A surface made mostly of loops, with aromatic rings lying beside acidic side chains, poses a mixed chemical problem: a binder has to cover the rings without stranding the nearby charges and backbone groups away from water. That was the nature of this site on a protein-tyrosine-phosphatase from Deinococcaceae. All structures and binding effects here were model predictions, and experiments might show otherwise.

Target sequence: MKVLTVCLGNICRSPLAEVLVRKAFQDAGIEATVDSAGTGDWHLGELPDPRARKVAADHGIALTHPARQLSAQDFSDFDHILVMDEQNLRTVKKLQPTTSKARVKMIRDFDPLGKGAVPDPYYGTDEDFQVVWTMLERAANGFAASVAEQQTVQL

Starting design, a 75-residue minibinder: GEERRARRKLRKLAKRLEELEKQMEKVARAVEEAAAEGSPQLKYFVAKLKSGQRAYARVLREFEEEARRSGYLPQ

In silico complex, binder last:
């Protein structure tokens, strides 16, 4: 299974979503490749935002790969594309080739406490990044649970 | 005491405003570059700059409320 997390800049939300989805799959015993990308090119080559790196490090996780832009190849390489907000969703679906079978959904579709956007914390404080972490952790675990449920239903 | 805590809070809020100004400056540069290139991302950067303006307004309001409460500004 291959999962791509996507936001605008690939420095705040999607790097956190990437590591939380990877962790959720590891905890569920599901083999997966997880990566992240941005719809924009604004931060190409930059490490994730220092505040995102801090909240991940507080949980023992390093955010290590530089920001990259979503490409046409990603729609062939990934089975699931999880976006952070409605703007991301519209952009990704517009870019998706008609031949692509990648499933594009908002990551919070899997949040047990309610659907919606993951707010952009760029202008926020460390507290806003902690809120985003908690929100993404719930959604990532919910996504992993839905995948595990699909596998067991076929038995 | 109370006056010292008020001054500390006002300095913290002022520093927050300065940080927002720097963040907005980076986004403004992205707007300029996107416009110069004819990038389809221009709309996103303009929206992001507007989001920064709203964040700045919120922090400025907090600063004004604290200053009024502490006697540095009139009601």
């Amino acid at each position: 299974m291959k999962v791509l997390t996507v936001c605008l800049g690939n420095i705040c939300r999607s790097p956190l979503a990437e590591v939380l989805v990877r962790k959720a799959f590891q905890d569920a015993g599901i083999e997966a490749t997880v990566d992240s990308a941005g719809t924009g090119d604004w931060h190409l080559g930059e490490l994730p935002d220092p505040r995102a790196r801090k909240v991940a490090a507080d949980h023992g996780i390093a955010l290590t790969h530089p920001a990259r832009q979503l490409s046409a190849q990603d729609f062939s390489d990934f089975d699931h594309i999880l976006v952070m907000d409605e703007q991301n969703l519209r952009t990704v679906k517009k870019l998706q080739p008609t031949t692509s079978k990648a499933r594009v959904k908002m990551i919070r579709d899997f949040d047990p406490l309610g659907k919606g956007a993951v707010p952009d914390p760029y202008y926020g404080t460390d507290e806003d990044f902690q809120v985003v972490w908690t929100m993404l952790e719930r959604a990532a675990n919910g996504f992993a649970a839905s995948v595990a449920e699909q596998q067991t239903v076929q038995l | 005491g109370e006056e010292r805590r008020a001054r500390r809070k006002l300095r913290k809020l002022a520093k927050r405003l300065e940080e927002l100004e720097k963040q907005m400056e980076k986004v403004a540069r992205a707007v300029e570059e996107a416009a110069a290139e004819g990038s389809p991302q221009l709309k996103y950067f303009v929206a992001k700059l507007k989001s920064g303006q709203r964040a700045y307004a919120r922090v400025l309001r907090e600063f004004e409320e604290e200053a009024r409460r502490s006697g540095y500004l009139p009601q």

The binder met the target with two helices. From helix 1, L20, Q23, M24, V27 and A30 lay across the target's W42, Y122 and Y123, while R16 reached the target backbone at Y123 and G124. From helix 2, Q41, Y44, F45 and S51 added packing, and K48 sat among the same rings and paired with the target's D120.

The first variant combined R16L and F45P, and predicted affinity fell sharply. Leucine could not reproduce the arginine's hydrogen bonds to the target backbone, while proline removed a ring from against target W42 and probably distorted helix 2. No reliable bound arrangement emerged, and either replacement could have been responsible.

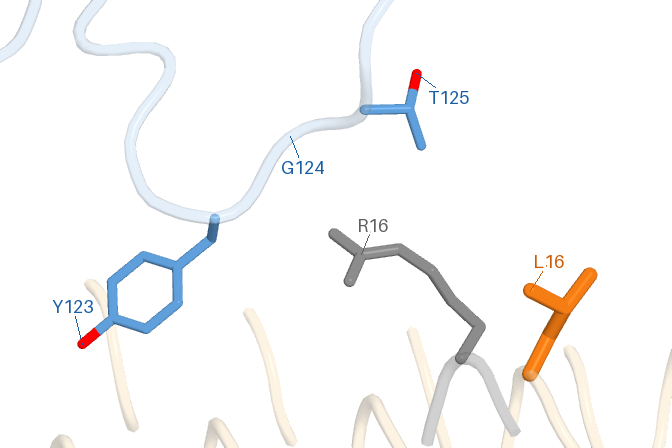
R16L near target Y123, G124 and T125, with the variant laid onto the earlier pose, the old side chain gray, the new one orange and target residues blue. These views use one predicted model apiece and draw its polar contacts as dashes; the discussion ignores those that don't recur across predictions.

V27L alone was strongly disfavored by the calculation. The helix 1 valine had rested against target W42 and Y122, and with leucine the binder's placement became uncertain. Since both side chains are hydrophobic, the likely difficulty was shape, leucine being longer and branching farther from the backbone.

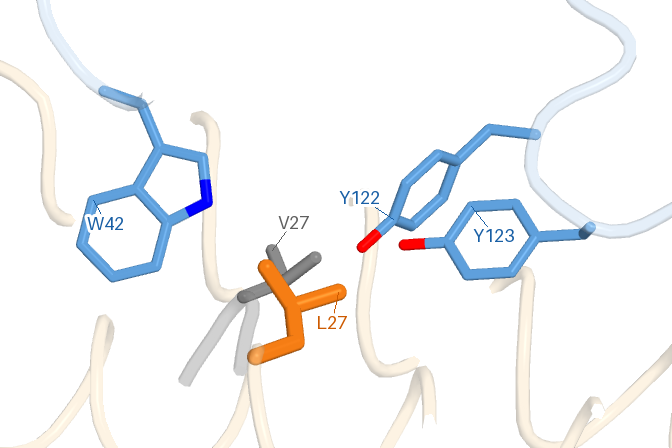
V27L beside target W42, Y122 and Y123.

Together, K26F, A30N, S51Q and G52A were predicted to diminish binding greatly. Binder A30 and S51 had lain against target W42 and Y123, respectively, while K26 and G52 only grazed the target's rings. Added bulk on both helices may have held the binder off, but there was no dependable complex in which to check.

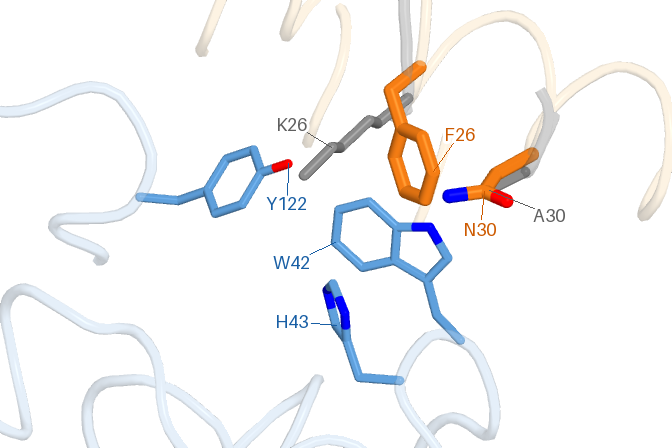
K26F and A30N, overlaid on the earlier pose, with target W42, H43 and Y122.

K48R, on helix 2, was expected to reduce affinity. The lysine had run alongside target W42, Y122 and Y123 and formed a salt bridge with D120. Arginine kept the charge, yet the docking became doubtful, suggesting that its broad guanidinium group fitted this space less well than a compact amine.

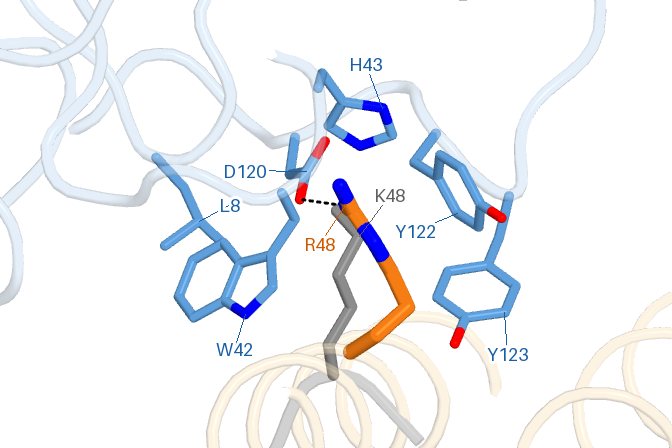
K48R among target L8, W42, H43, D120, Y122 and Y123.

With R16I, K26L, Q41F and F45W, predicted affinity fell steeply. Isoleucine gave up the side-chain hydrogen bonds to the target's Y123 and G124, and larger rings arrived where the binder had met target G40 and W42. The extra hydrophobic surface yielded no convincing complex, and the individual effects could not be separated.

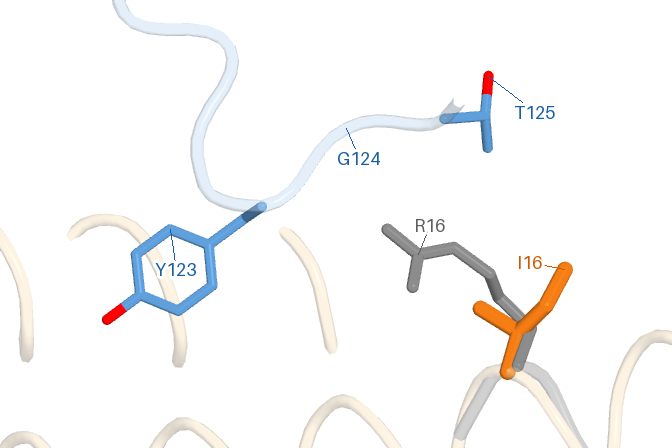
R16I, superimposed on the earlier pose, near target Y123, G124 and T125.

The calculation disfavored the pairing of K26Q with K48R. Binder K26 had only brushed target W42 and Y122, whereas K48 had been closely engaged. As with K48R alone, the binder had no well-defined position, so glutamine evidently did not rescue the arginine.

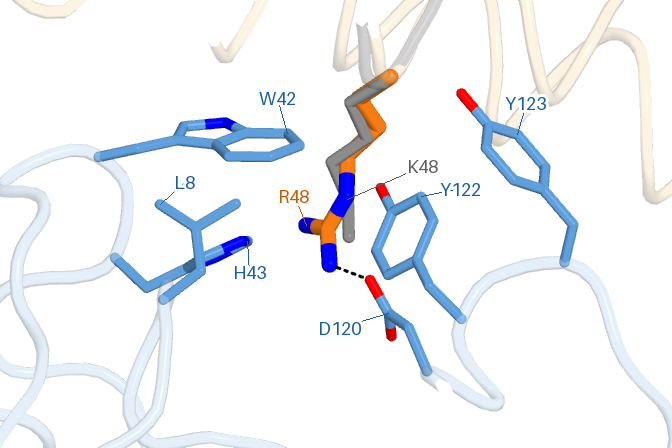
K48R in this variant, with target W42, D120, Y122 and Y123.

K26S and E37K, both on helix 1, were predicted to boost binding. S26 now made a hydrogen bond through its backbone to target W42. At binder position 37, a glutamate with no lasting contact became a lysine paired with target D41, putting a complementary charge by an acidic loop. Binder Y44 lost its packing against target L8, but the pair was carried forward as the best design so far.

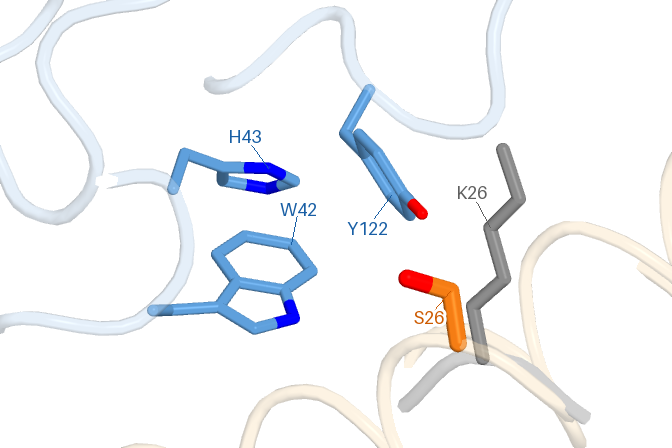
K26S beside target W42, H43 and Y122.

On that background, R16Q, Q23H, V27Q and F45Y were expected to reduce affinity severely. Binder Q23 had hydrogen-bonded with target Y122, R16 had reached the same loop, and V27 and F45 had supplied nonpolar contact with target W42. Polar groups at those last two positions were plausibly costly to bury, although the complex was too uncertain to show it.

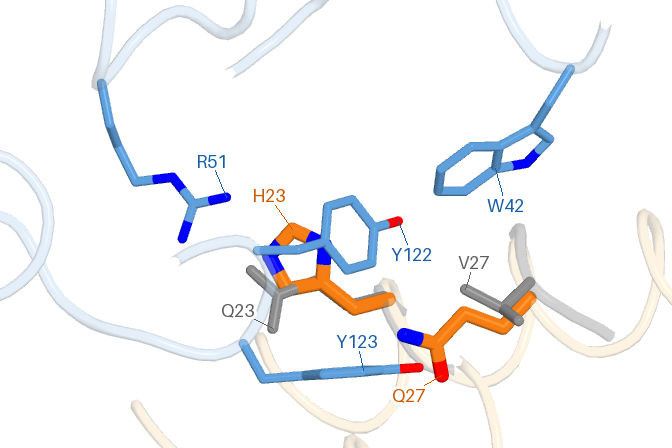
Q23H and V27Q, laid onto the earlier pose, with target W42, R51, Y122 and Y123.

A large fall in predicted affinity followed L49N and G52P. Both original residues had made only glancing contact with target Y123, so lost contacts hardly explained why the binder no longer docked reliably. Damage to helix 2 seemed more likely, since proline lacks the amide hydrogen a helix needs and asparagine is a poor helix former.

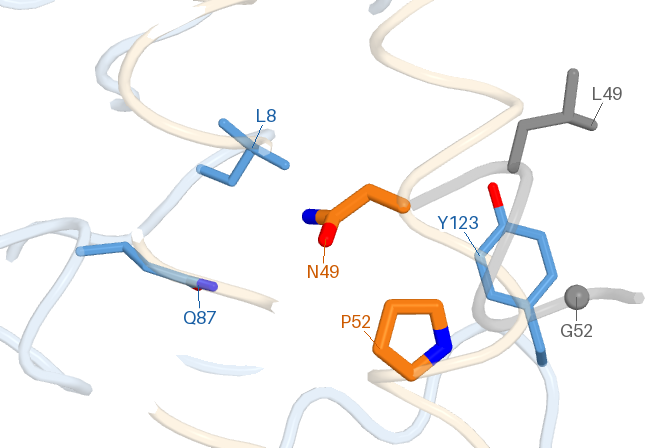
L49N and G52P with target L8, Q87 and Y123.

The single replacement Q23R was expected to enhance affinity. On helix 1, arginine kept the packing against target Y122 and Y123 and the hydrogen bond from its own backbone to Y122. It gave up glutamine's bond to the Y122 backbone but reached target D49 to form a salt bridge. That gain apparently outweighed an approach to the target's positively charged R51, and R23 joined S26 and K37 in the best design so far.

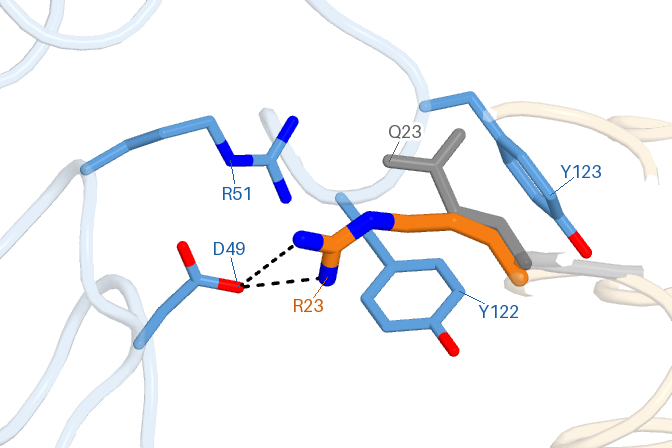
Q23R with target D49, R51, Y122 and Y123.

K37E with K48N was heavily disfavored by the calculation. The salt bridges to target D41 and D120 both disappeared, as did the backbone hydrogen bond from binder S26 to target W42. Asparagine did hydrogen-bond to target D120 and Y123, but no longer lay against W42 or Y122. A short, neutral side chain seemed a poor substitute for lysine, though the charge reversal at position 37 may have shared the cost.

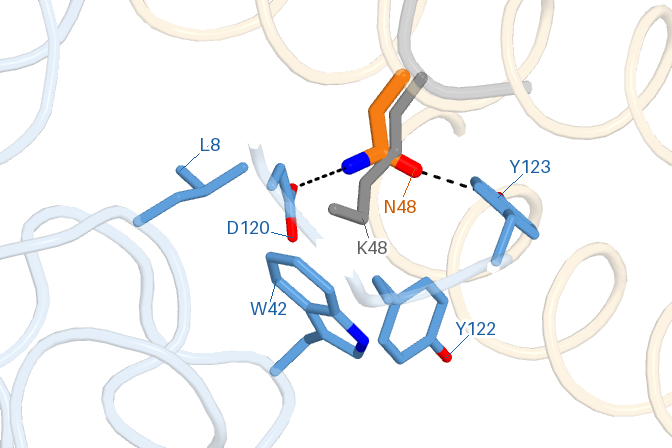
K48N among target L8, W42, D120, Y122 and Y123.

Predicted affinity fell far when R16I, R23I, A30M and K37R were combined on helix 1. The isoleucines could supply neither the hydrogen bond to the target's Y123 backbone nor the salt bridge to its D49, and methionine may have crowded target W42. Without a trustworthy complex, it was unclear whether binder R37 could still pair with target D41.

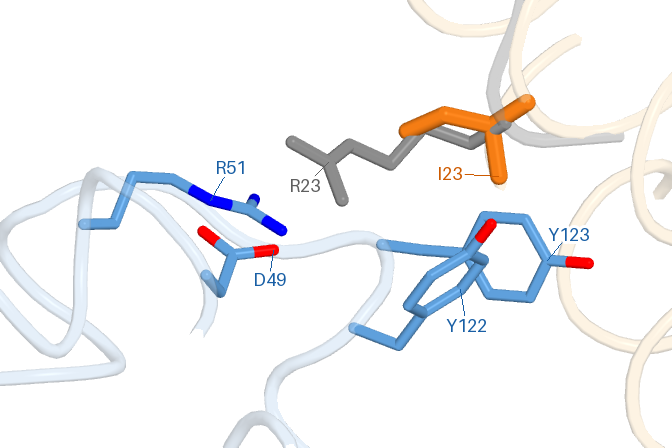
R23I, overlaid on the earlier pose, near target D49, R51, Y122 and Y123.

A variant carrying R23F, V27E, K48Y and G52A was predicted to diminish binding drastically. It removed the positive partners of target D49 and D120 and put a carboxylate where valine had met target W42 and Y122. Each looked ill suited to an acidic, aromatic surface, but the binder found no settled position from which to judge them.

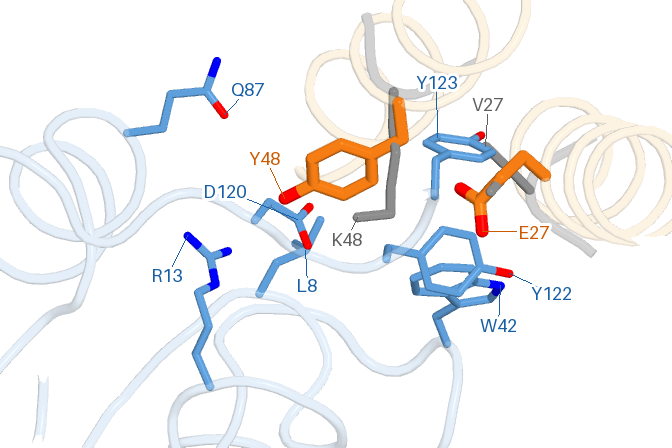
K48Y and V27E, superimposed on the earlier pose, with target residues including R13, W42, D120, Y122 and Y123.

S26G, Q41M, Y44M and K48I together were expected to reduce affinity greatly. The methionines picked up contacts with target G40 and L8, but glycine lost the hydrogen bonding to target W42. Isoleucine stayed against target Y123 while losing W42, Y122 and the D120 salt bridge. Extra nonpolar contact along helix 2 apparently could not repay these losses.

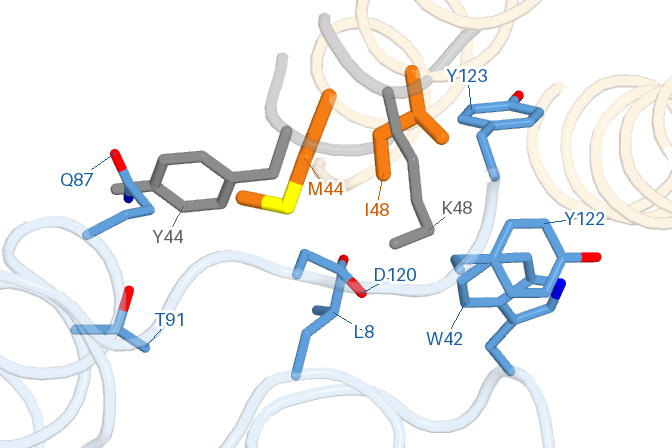
K48I and Y44M with target L8, W42, Q87, T91, D120, Y122 and Y123.

With A30R, predicted affinity fell. The arginine still lay against target W42 and even added a hydrogen bond to its backbone. Elsewhere on helix 1, however, S26 lost its hydrogen bonding to that tryptophan and K37 lost its salt bridge to target D41. The larger residue probably disturbed the fit on either side of it.

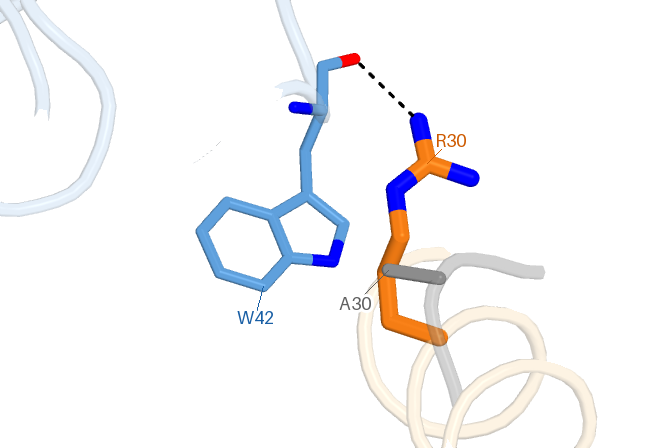
A30R against target W42.

K48A on its own was predicted to diminish binding sharply. Alanine had neither the charge to pair with target D120 nor the length to lie along W42 and Y122, and the binder could no longer be placed with confidence. This isolated the importance of the lysine, and alongside K48R it suggested that both charge and shape mattered.

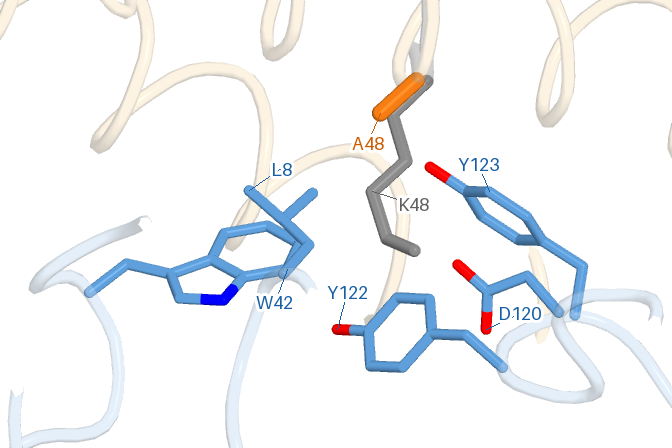
K48A among target L8, W42, D120, Y122 and Y123.

Q41L, on helix 2, was favored by the calculation. Glutamine had skimmed target L8, T39 and T91, and leucine did the same while also brushing G40. Such light contacts did not explain the gain, though leucine might have steadied the helix or been easier to remove from water. It was kept in the best design so far.

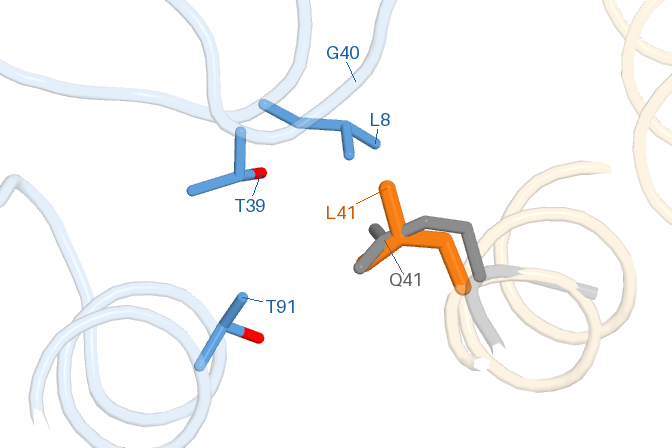
Q41L near target L8, T39, G40 and T91.

Predicted affinity rose with R16Y, Y44V, L49F and S51Y. Binder Y16 preserved the hydrogen bond to the target's Y123 backbone and the contact with its T125, so a positive charge was not essential there. On helix 2, V44 met target L8 as well as Q87, Y51 turned a passing contact with target Y123 into real packing, and F49 remained marginal. Fuller coverage of L8 and Y123 was a plausible reason, but no replacement was tested alone, and all four were retained.

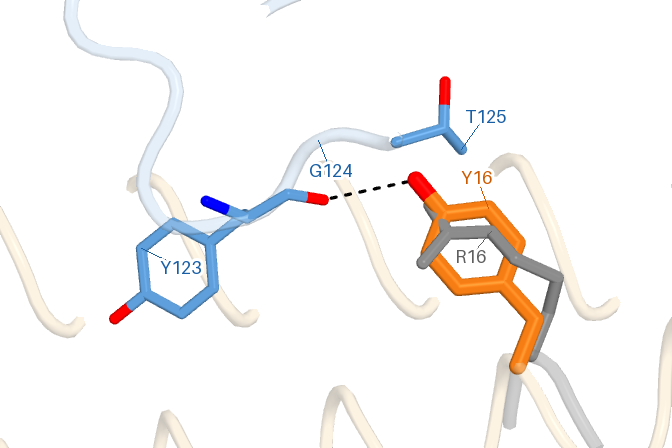
R16Y beside target Y123, G124 and T125.

That variant was the best overall, with predicted binding far better than at the start. It carried R16Y, Q23R, K26S, E37K, Q41L, Y44V, L49F and S51Y, and its interface was modelled with confidence.

Final sequence: GEERRARRKLRKLAKYLEELEKRMESVARAVEEAAAKGSPLLKVFVAKFKYGQRAYARVLREFEEEARRSGYLPQ

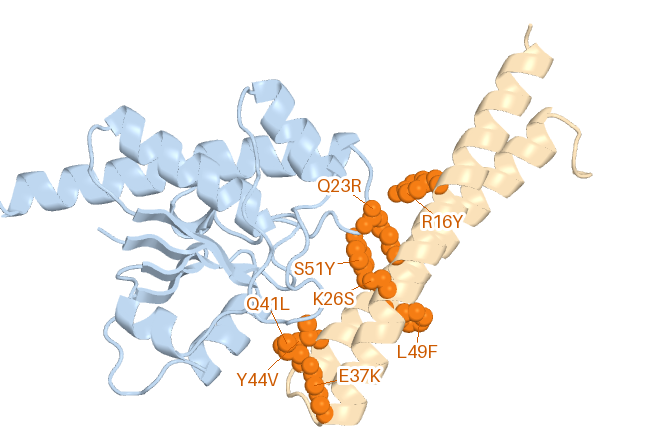
The whole final complex, with the target pale blue, the binder pale orange and side chains that differ from the start as orange spheres.

Overall, the predictions favored a binder that fitted closely over the target's W42, Y122 and Y123 and offered positive charges to the surrounding aspartates. Lysine at binder position 48 did both, lying along the rings while pairing with target D120, and every variant that replaced it was disfavored. Arginine at 23 served target D49, and lysine at 37 served D41, although its benefit was seen only together with serine at 26, which hydrogen-bonded to target W42.

Against the rings, the favored designs kept compact V27 and A30 along with the hydrophobic L20, M24 and F45, though L20 and M24 were never varied and F45 never alone. There was more freedom around this core, where the predictions favored leucine at binder position 41 and, as a group, tyrosines at 16 and 51, valine at 44 and phenylalanine at 49. They argued against added bulk at 27 or 30 and against even arginine at 48. On the weaker evidence of combined replacements, they also argued against polar groups at 27, proline within helix 2, and removing the positive charge at 23 or 37.